# Design review: a nanobody against holo-[acyl-carrier-protein] synthase

The target was holo-[acyl-carrier-protein] synthase from Bacillota.

Target sequence: MRIACGADIVENKRISDAVSRSDRFLEKNFTPGEIKYCRSKKTLMNQSLAARFAAKEAVSKALGTGFCATVQPIHIEVINDEKGKPHILLNEQLKARFPDIMDISVSLSHCKEYSVAYAVITFKEEQDGSHILSYG

Starting nanobody (numbered sequentially along the chain): QVQLAETGGGLVQPGGARTLSCAASESIENIVSQGWYRQAPGKPRELVAEIPNNGRKIYGDSLKGRFTISRDNAANTVNLQMNNLAPEDTALYYCNAPIRRDPEWMLYWGQGTQVTVSS

The predicted pose of the binder on its target:
Amino acid sequence: MRIACGADIVENKRISDAVSRSDRFLEKNFTPGEIKYCRSKKTLMNQSLAARFAAKEAVSKALGTGFCATVQPIHIEVINDEKGKPHILLNEQLKARFPDIMDISVSLSHCKEYSVAYAVITFKEEQDGSHILSYG
Amino acid sequence: QVQLAETGGGLVQPGGARTLSCAASESIENIVSQGWYRQAPGKPRELVAEIPNNGRKIYGDSLKGRFTISRDNAANTVNLQMNNLAPEDTALYYCNAPIRRDPEWMLYWGQGTQVTVSS
């Protein structure tokens, strides 16, 4: 078993500014379900969006790619269960790219000005050279 | 303003090898990953390889270990070594770099360099 992690911090105001400039920011970076969930938070909408954006970036870092052409914020969905706990869903293409993922765990936190996320991904051990893995 | 410049394209015989190089105008600190993508006529753009600054390399599924990506931090270039080239590798090869533009990430693309593998 191999473990990787990623973390990110986002200034809430930068998210609110981006939302105010263009509706395209939301649709580019968030799924319809994420937008619906964050809008249900009313005055806390932008804080909820910022926490989600931080989570997406944290996951991309834990994958080892960061954001890139094939790993974009909209490909990484944050969903909340009935108790409000966040979970990560990757789109089908990302799941196919990283078939060795065992589990993804995220934790989100925020204050008035900032949102932070960290992600931990556990991977299966590579049996042979079926995937080219290179660190550093 | 980031500029990406690809070099190394051209005509290659089947079974041949070629190295593509990508130079970036911005320092490596603002570029957290770089990659090579390719597009053949009438097909979608596909991943060839990516190399993050602090993580594992990623290769496209169809390359079967024939391609190797590497970084030269002193030259601020990312190189793609391509071996055992076949006609199916004929494509326009693009260098790509995601750059932080808080809160967003912006994807910058080079103009591309053509690799043509003759039959």

All structures and binding outcomes described here were computed, not measured.

## Trial 1: Met106Arg

Met106Arg, in CDR3, left predicted binding unchanged from the starting design. Methionine only grazed the target's Lys28, as did arginine, whose positive charge offered a lysine no attraction. The starting design remained the current lead.

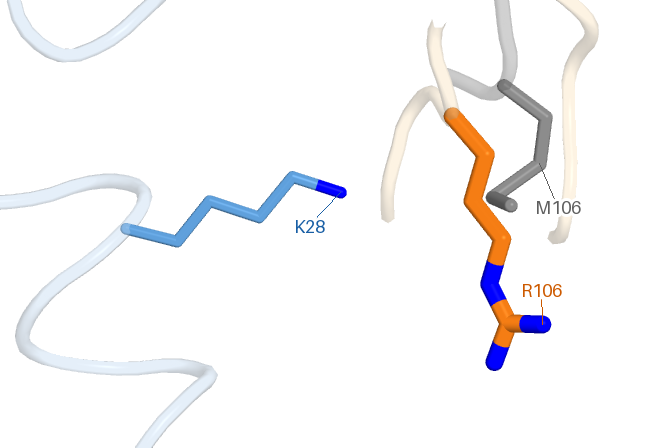
Met106Arg beside target Lys28, with the old side chain in gray, the new one in orange and the target in blue. Only one of the repeated predictions is pictured each time, with dashes for its possible hydrogen bonds; the text counts only contacts that most of the models share.

## Trial 2: Gly55Tyr

Gly55Tyr, in CDR2, scored level with the current lead and was not kept. Glycine had lain at the fringe of target Gly64 and Ser134 to Gly136, whereas tyrosine rested against Gly64, Thr65 and Gly66. Covering this loop brought no evident benefit, even with new hydrogen bonds from binder Tyr37 and Glu50 to target Thr70.

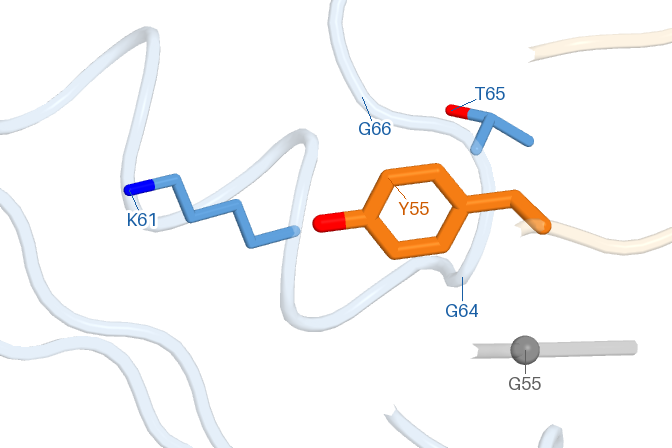
Gly55Tyr with target Lys61, Gly64, Thr65 and Gly66.

## Trial 3: Pro103Ile

Predicted affinity rose with Pro103Ile, and this CDR3 variant became the current lead. Isoleucine kept proline's contacts with target Arg14, Ile15, Ala18 and Phe25 and also reached Phe53. The branched side chain probably filled this largely hydrophobic pocket between helices more fully. Elsewhere, binder Glu50 gained a hydrogen bond to the target's Thr70 backbone, while binder Glu104 lost its salt bridge to Lys28.

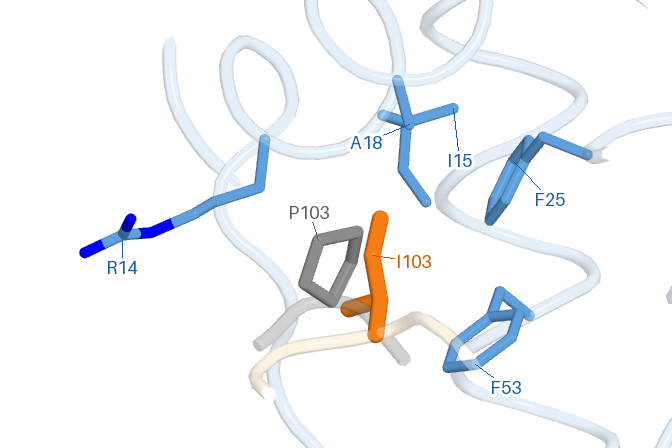
Pro103Ile among target Arg14, Ile15, Ala18, Phe25 and Phe53.

## Trial 4: Lys57Leu

Lys57Leu made no appreciable difference to predicted binding and was set aside. In the current lead, this CDR2 lysine had no consistent partner on the target, and leucine found none either, which may explain why removing the charge mattered so little.

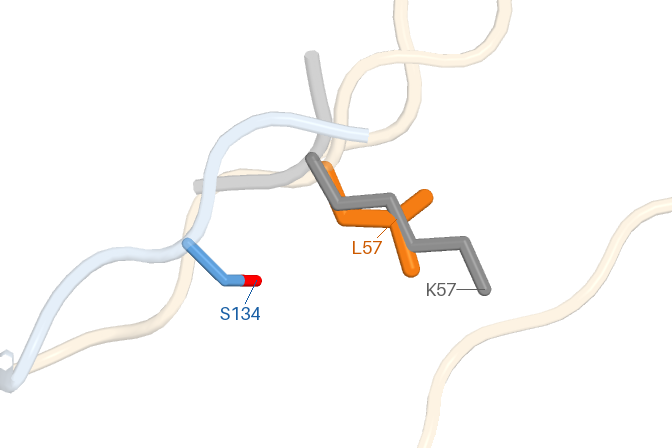
Lys57Leu near target Ser134.

## Trial 5: Ser33Gly

With Ser33Gly in CDR1, the modelled interaction was about as strong as before, so serine stayed. Glycine gave up the contact with target Cys68, while binder Tyr37 and Trp109 settled against target Ala69. The serine contact was apparently either minor or easily compensated.

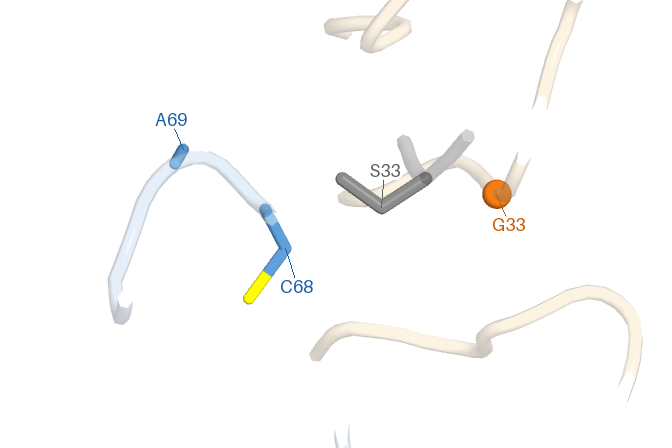
Ser33Gly beside target Cys68 and Ala69.

## Trial 6: Arg100His

Arg100His reduced predicted binding and was dropped. The CDR3 arginine had formed a salt bridge with target Glu57 and lain against Phe67. Histidine still touched both but made no salt bridge. Being shorter and mostly neutral, it was probably a poorer partner for the carboxylate.

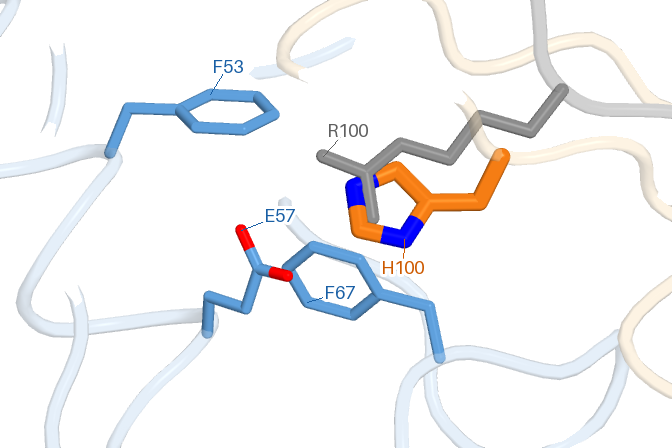
Arg100His with target Phe53, Glu57 and Phe67.

## Trial 7: Trp105Ser

The modelled interaction got weaker with Trp105Ser in CDR3, and tryptophan was retained. Serine preserved the backbone hydrogen bond to target Lys28 and added another through its side chain, but lost tryptophan's packing against Cys68 and Pro73. A small polar group apparently could not replace the broad surface of the indole ring.

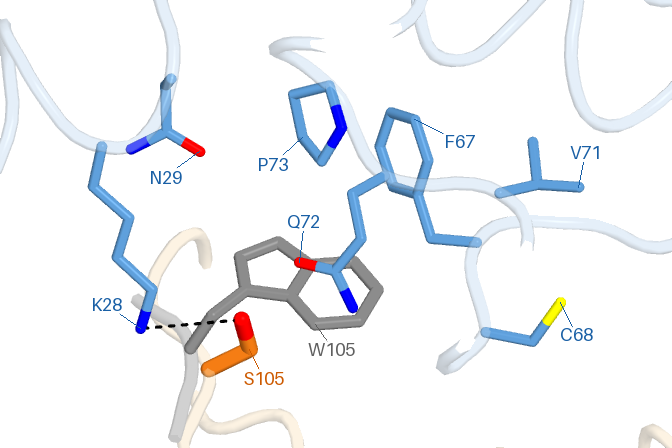
Trp105Ser with target residues including Lys28, Asn29, Cys68 and Pro73.

## Trial 8: Asp102Pro

Predicted affinity fell sharply with Asp102Pro, which was discarded. The CDR3 aspartate had leaned against target Arg14 and formed a salt bridge with it. The proline variant could not be placed reliably on the target, so its contacts were unknown. Proline restricts the backbone and lacks an amide hydrogen, and it may have distorted the loop next to binder Ile103.

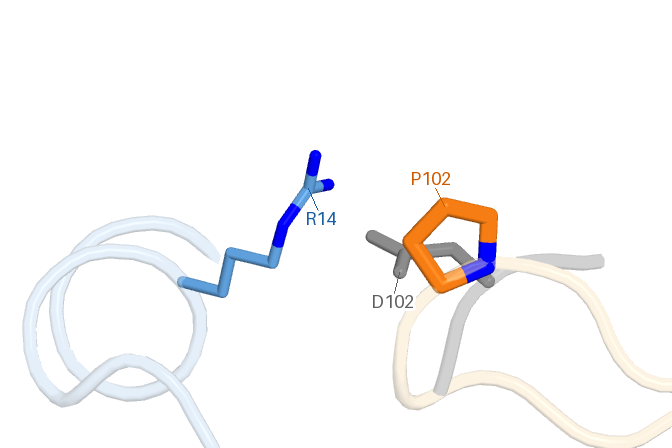
Asp102Pro with target Arg14.

## Trial 9: Asp102Gly

Asp102Gly scored about the same as the current lead and was not adopted. Glycine lost the interaction with target Arg14, and binder Ile103 lost touch with target Ala18. The salt bridge therefore seemed dispensable, suggesting that proline's cost had come from backbone geometry rather than the missing charge.

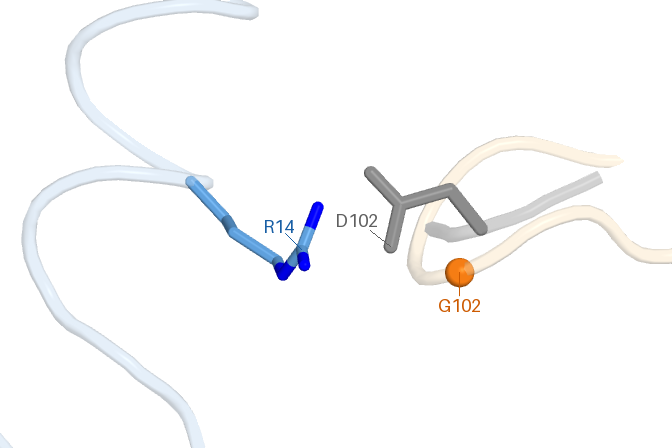
Asp102Gly with target Arg14.

## Trial 10: Arg100Lys

Arg100Lys scored below the current lead, so arginine stayed. Lysine maintained the salt bridge to target Glu57 but lost the contact with Phe67. Positive charge alone appeared insufficient, perhaps because arginine's flat guanidinium group can pair with a carboxylate while also lying against an aromatic ring.

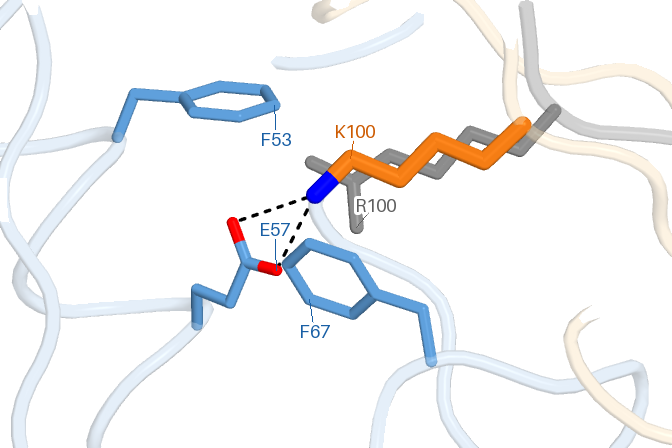
Arg100Lys with target Phe53, Glu57 and Phe67.

## Trial 11: Met106Asp

Met106Asp improved predicted binding and joined Pro103Ile in the current lead. Where methionine had only brushed target Lys28, aspartate formed a salt bridge with it. The neighbouring binder Trp105 also gained a hydrogen bond to target Asn29, though it left Cys68. Since arginine at position 106 had made no difference earlier, complementary charge was the likely source of the gain.

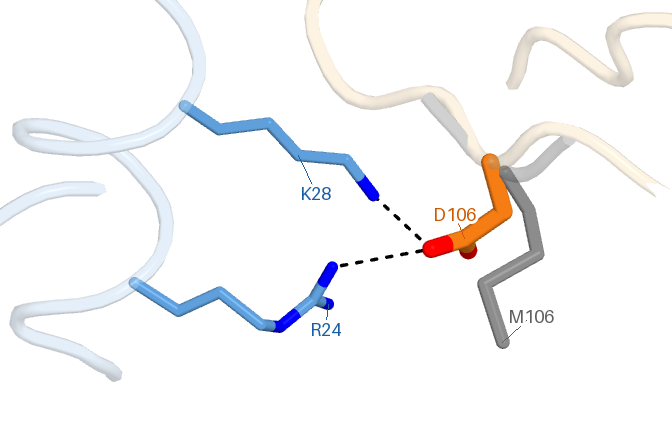
Met106Asp near target Arg24 and Lys28.

## Trial 12: Ile58Tyr

The modelled interaction became much weaker with Ile58Tyr in CDR2, and the mutation was rejected. Isoleucine had nestled against target Thr65, Thr70 and Leu133, whereas tyrosine met Arg97 instead. Binder Glu50 and Arg56 also lost their hydrogen bonds to the target backbone at Thr70 and Gly64, respectively. The ring was probably too bulky for this site and displaced its neighbours.

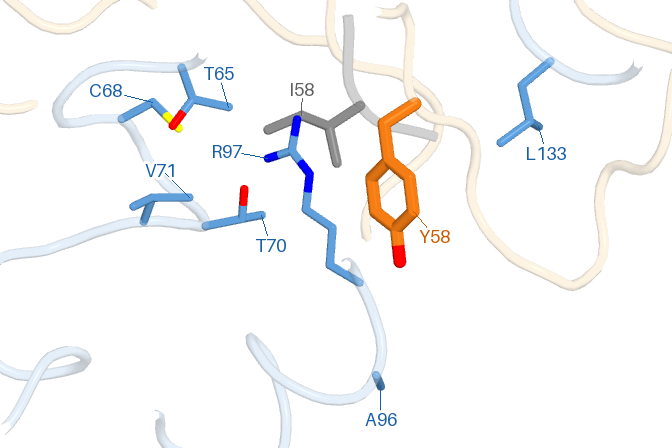
Ile58Tyr with target residues including Thr65, Thr70, Arg97 and Leu133.

## Trial 13: Tyr59Phe

Predicted binding was unchanged by Tyr59Phe, which was not carried forward. The CDR2 tyrosine had touched target Ser134, while phenylalanine made no lasting contact. Neither the hydroxyl nor that contact seemed to contribute much.

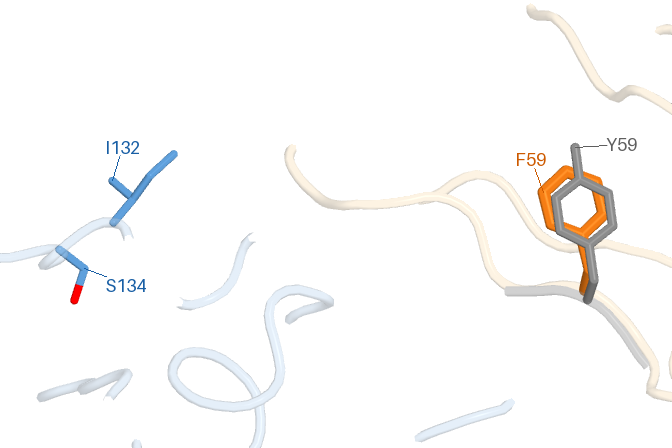
Tyr59Phe near target Ile132 and Ser134.

## Trial 14: Ile58Leu

Ile58Leu was expected neither to help nor to hurt, and isoleucine stayed. Leucine held on to target Thr65 and Thr70, though not Leu133. Set beside the tyrosine result, this suggested that a medium aliphatic side chain against the threonines mattered more than its exact branching.

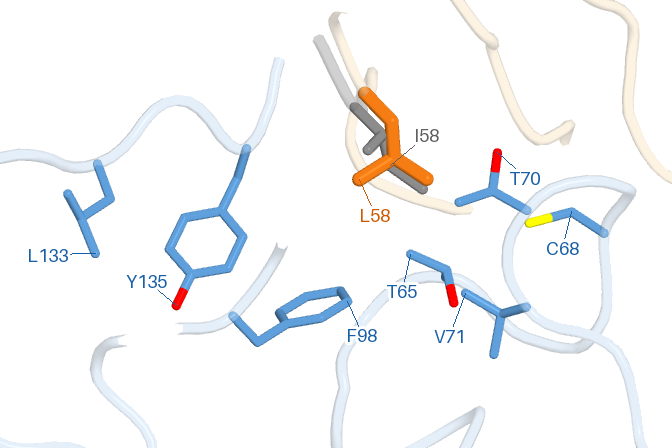
Ile58Leu with target residues including Thr65, Thr70 and Leu133.

## Trial 15: Arg100Ala

Predicted affinity fell with Arg100Ala, and the current lead stood. Alanine reached neither Glu57 nor Phe67 on the target, and binder Trp105 lost its hydrogen bond to Asn29. Histidine had lacked the salt bridge, lysine the aromatic contact and alanine both, so arginine's advantage probably lay in supplying them together.

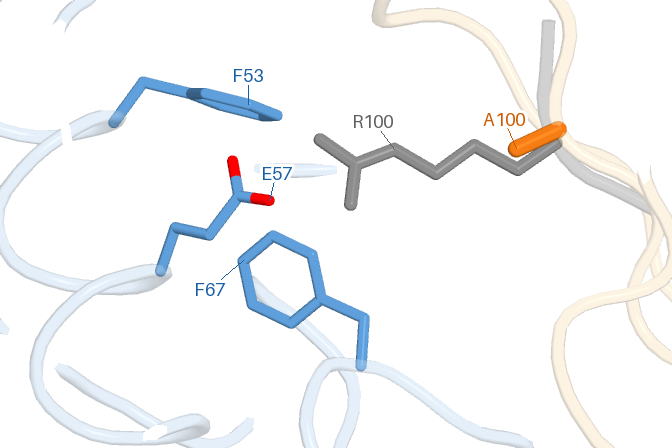
Arg100Ala with target Phe53, Glu57 and Phe67.

## Trial 16: Asp106Gly

Asp106Gly was expected to hurt binding and was not kept. The salt bridge to target Lys28 gave way to a glancing contact, like those of methionine and arginine. This supported the view that aspartate had helped through its charge, and not simply by being smaller than methionine.

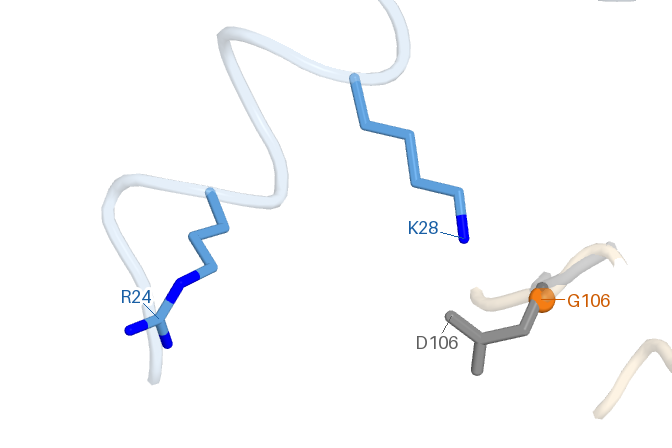
Asp106Gly near target Arg24 and Lys28.

## Trial 17: Pro98Phe

Pro98Phe, in CDR3, greatly improved predicted binding and was taken into the current lead. Proline had contacted only Cys68 on the target, whereas phenylalanine spread across Phe67, Cys68 and Ala69. Binder Arg56 also gained contact with target Ser134. The aromatic ring probably buried more of the hydrophobic loop, although releasing proline's backbone constraint may have contributed too.

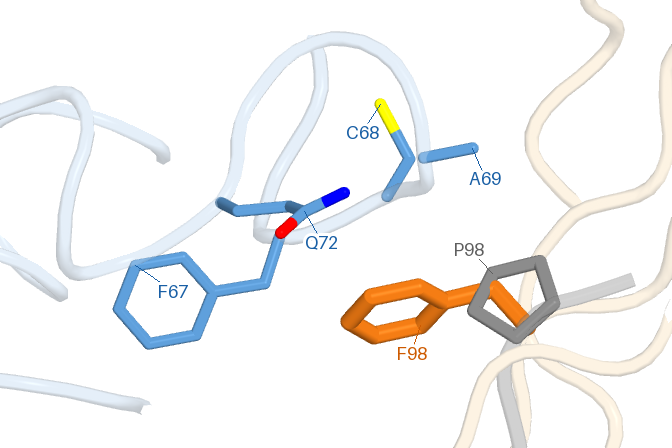
Pro98Phe with target Phe67, Cys68, Ala69 and Gln72.

## Pro98Phe/Pro103Ile/Met106Asp

The best design overall carried Pro98Phe/Pro103Ile/Met106Asp, all in CDR3. It scored far above the starting nanobody, and its interface was predicted with confidence.

Final sequence: QVQLAETGGGLVQPGGARTLSCAASESIENIVSQGWYRQAPGKPRELVAEIPNNGRKIYGDSLKGRFTISRDNAANTVNLQMNNLAPEDTALYYCNAFIRRDIEWDLYWGQGTQVTVSS

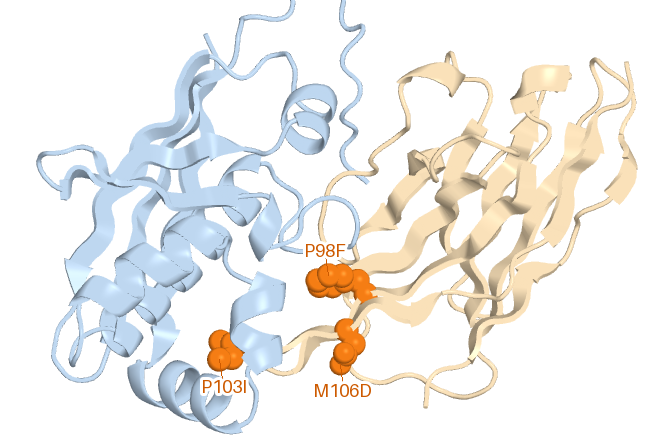
The final complex, with the target in pale blue, the binder in pale orange and the Pro98Phe/Pro103Ile/Met106Asp side chains as orange spheres.

The predictions favored a binder whose CDR3 covered two hydrophobic areas of the target. An aromatic ring at binder position 98 suited the target loop from Phe67 to Ala69, and a branched aliphatic residue at 103 suited the pocket lined by target Ile15, Phe25 and Phe53. Around these, they favored arginine at 100 for target Glu57 and Phe67, a large aromatic residue at 105 against target Pro73, and an acidic residue at 106 facing target Lys28. In CDR2, isoleucine or leucine at 58 fitted against target Thr65 and Thr70, flanked by hydrogen bonds from binder Glu50 and Arg56, two positions that were not themselves varied.

The mutations tried at binder positions 33, 55, 57 and 59 offered no predicted gain. The changes to avoid, as modelled, were above all proline at 102 and a bulky ring such as tyrosine at 58, followed by replacing Arg100 even with lysine, shrinking Trp105, or removing the negative charge at 106.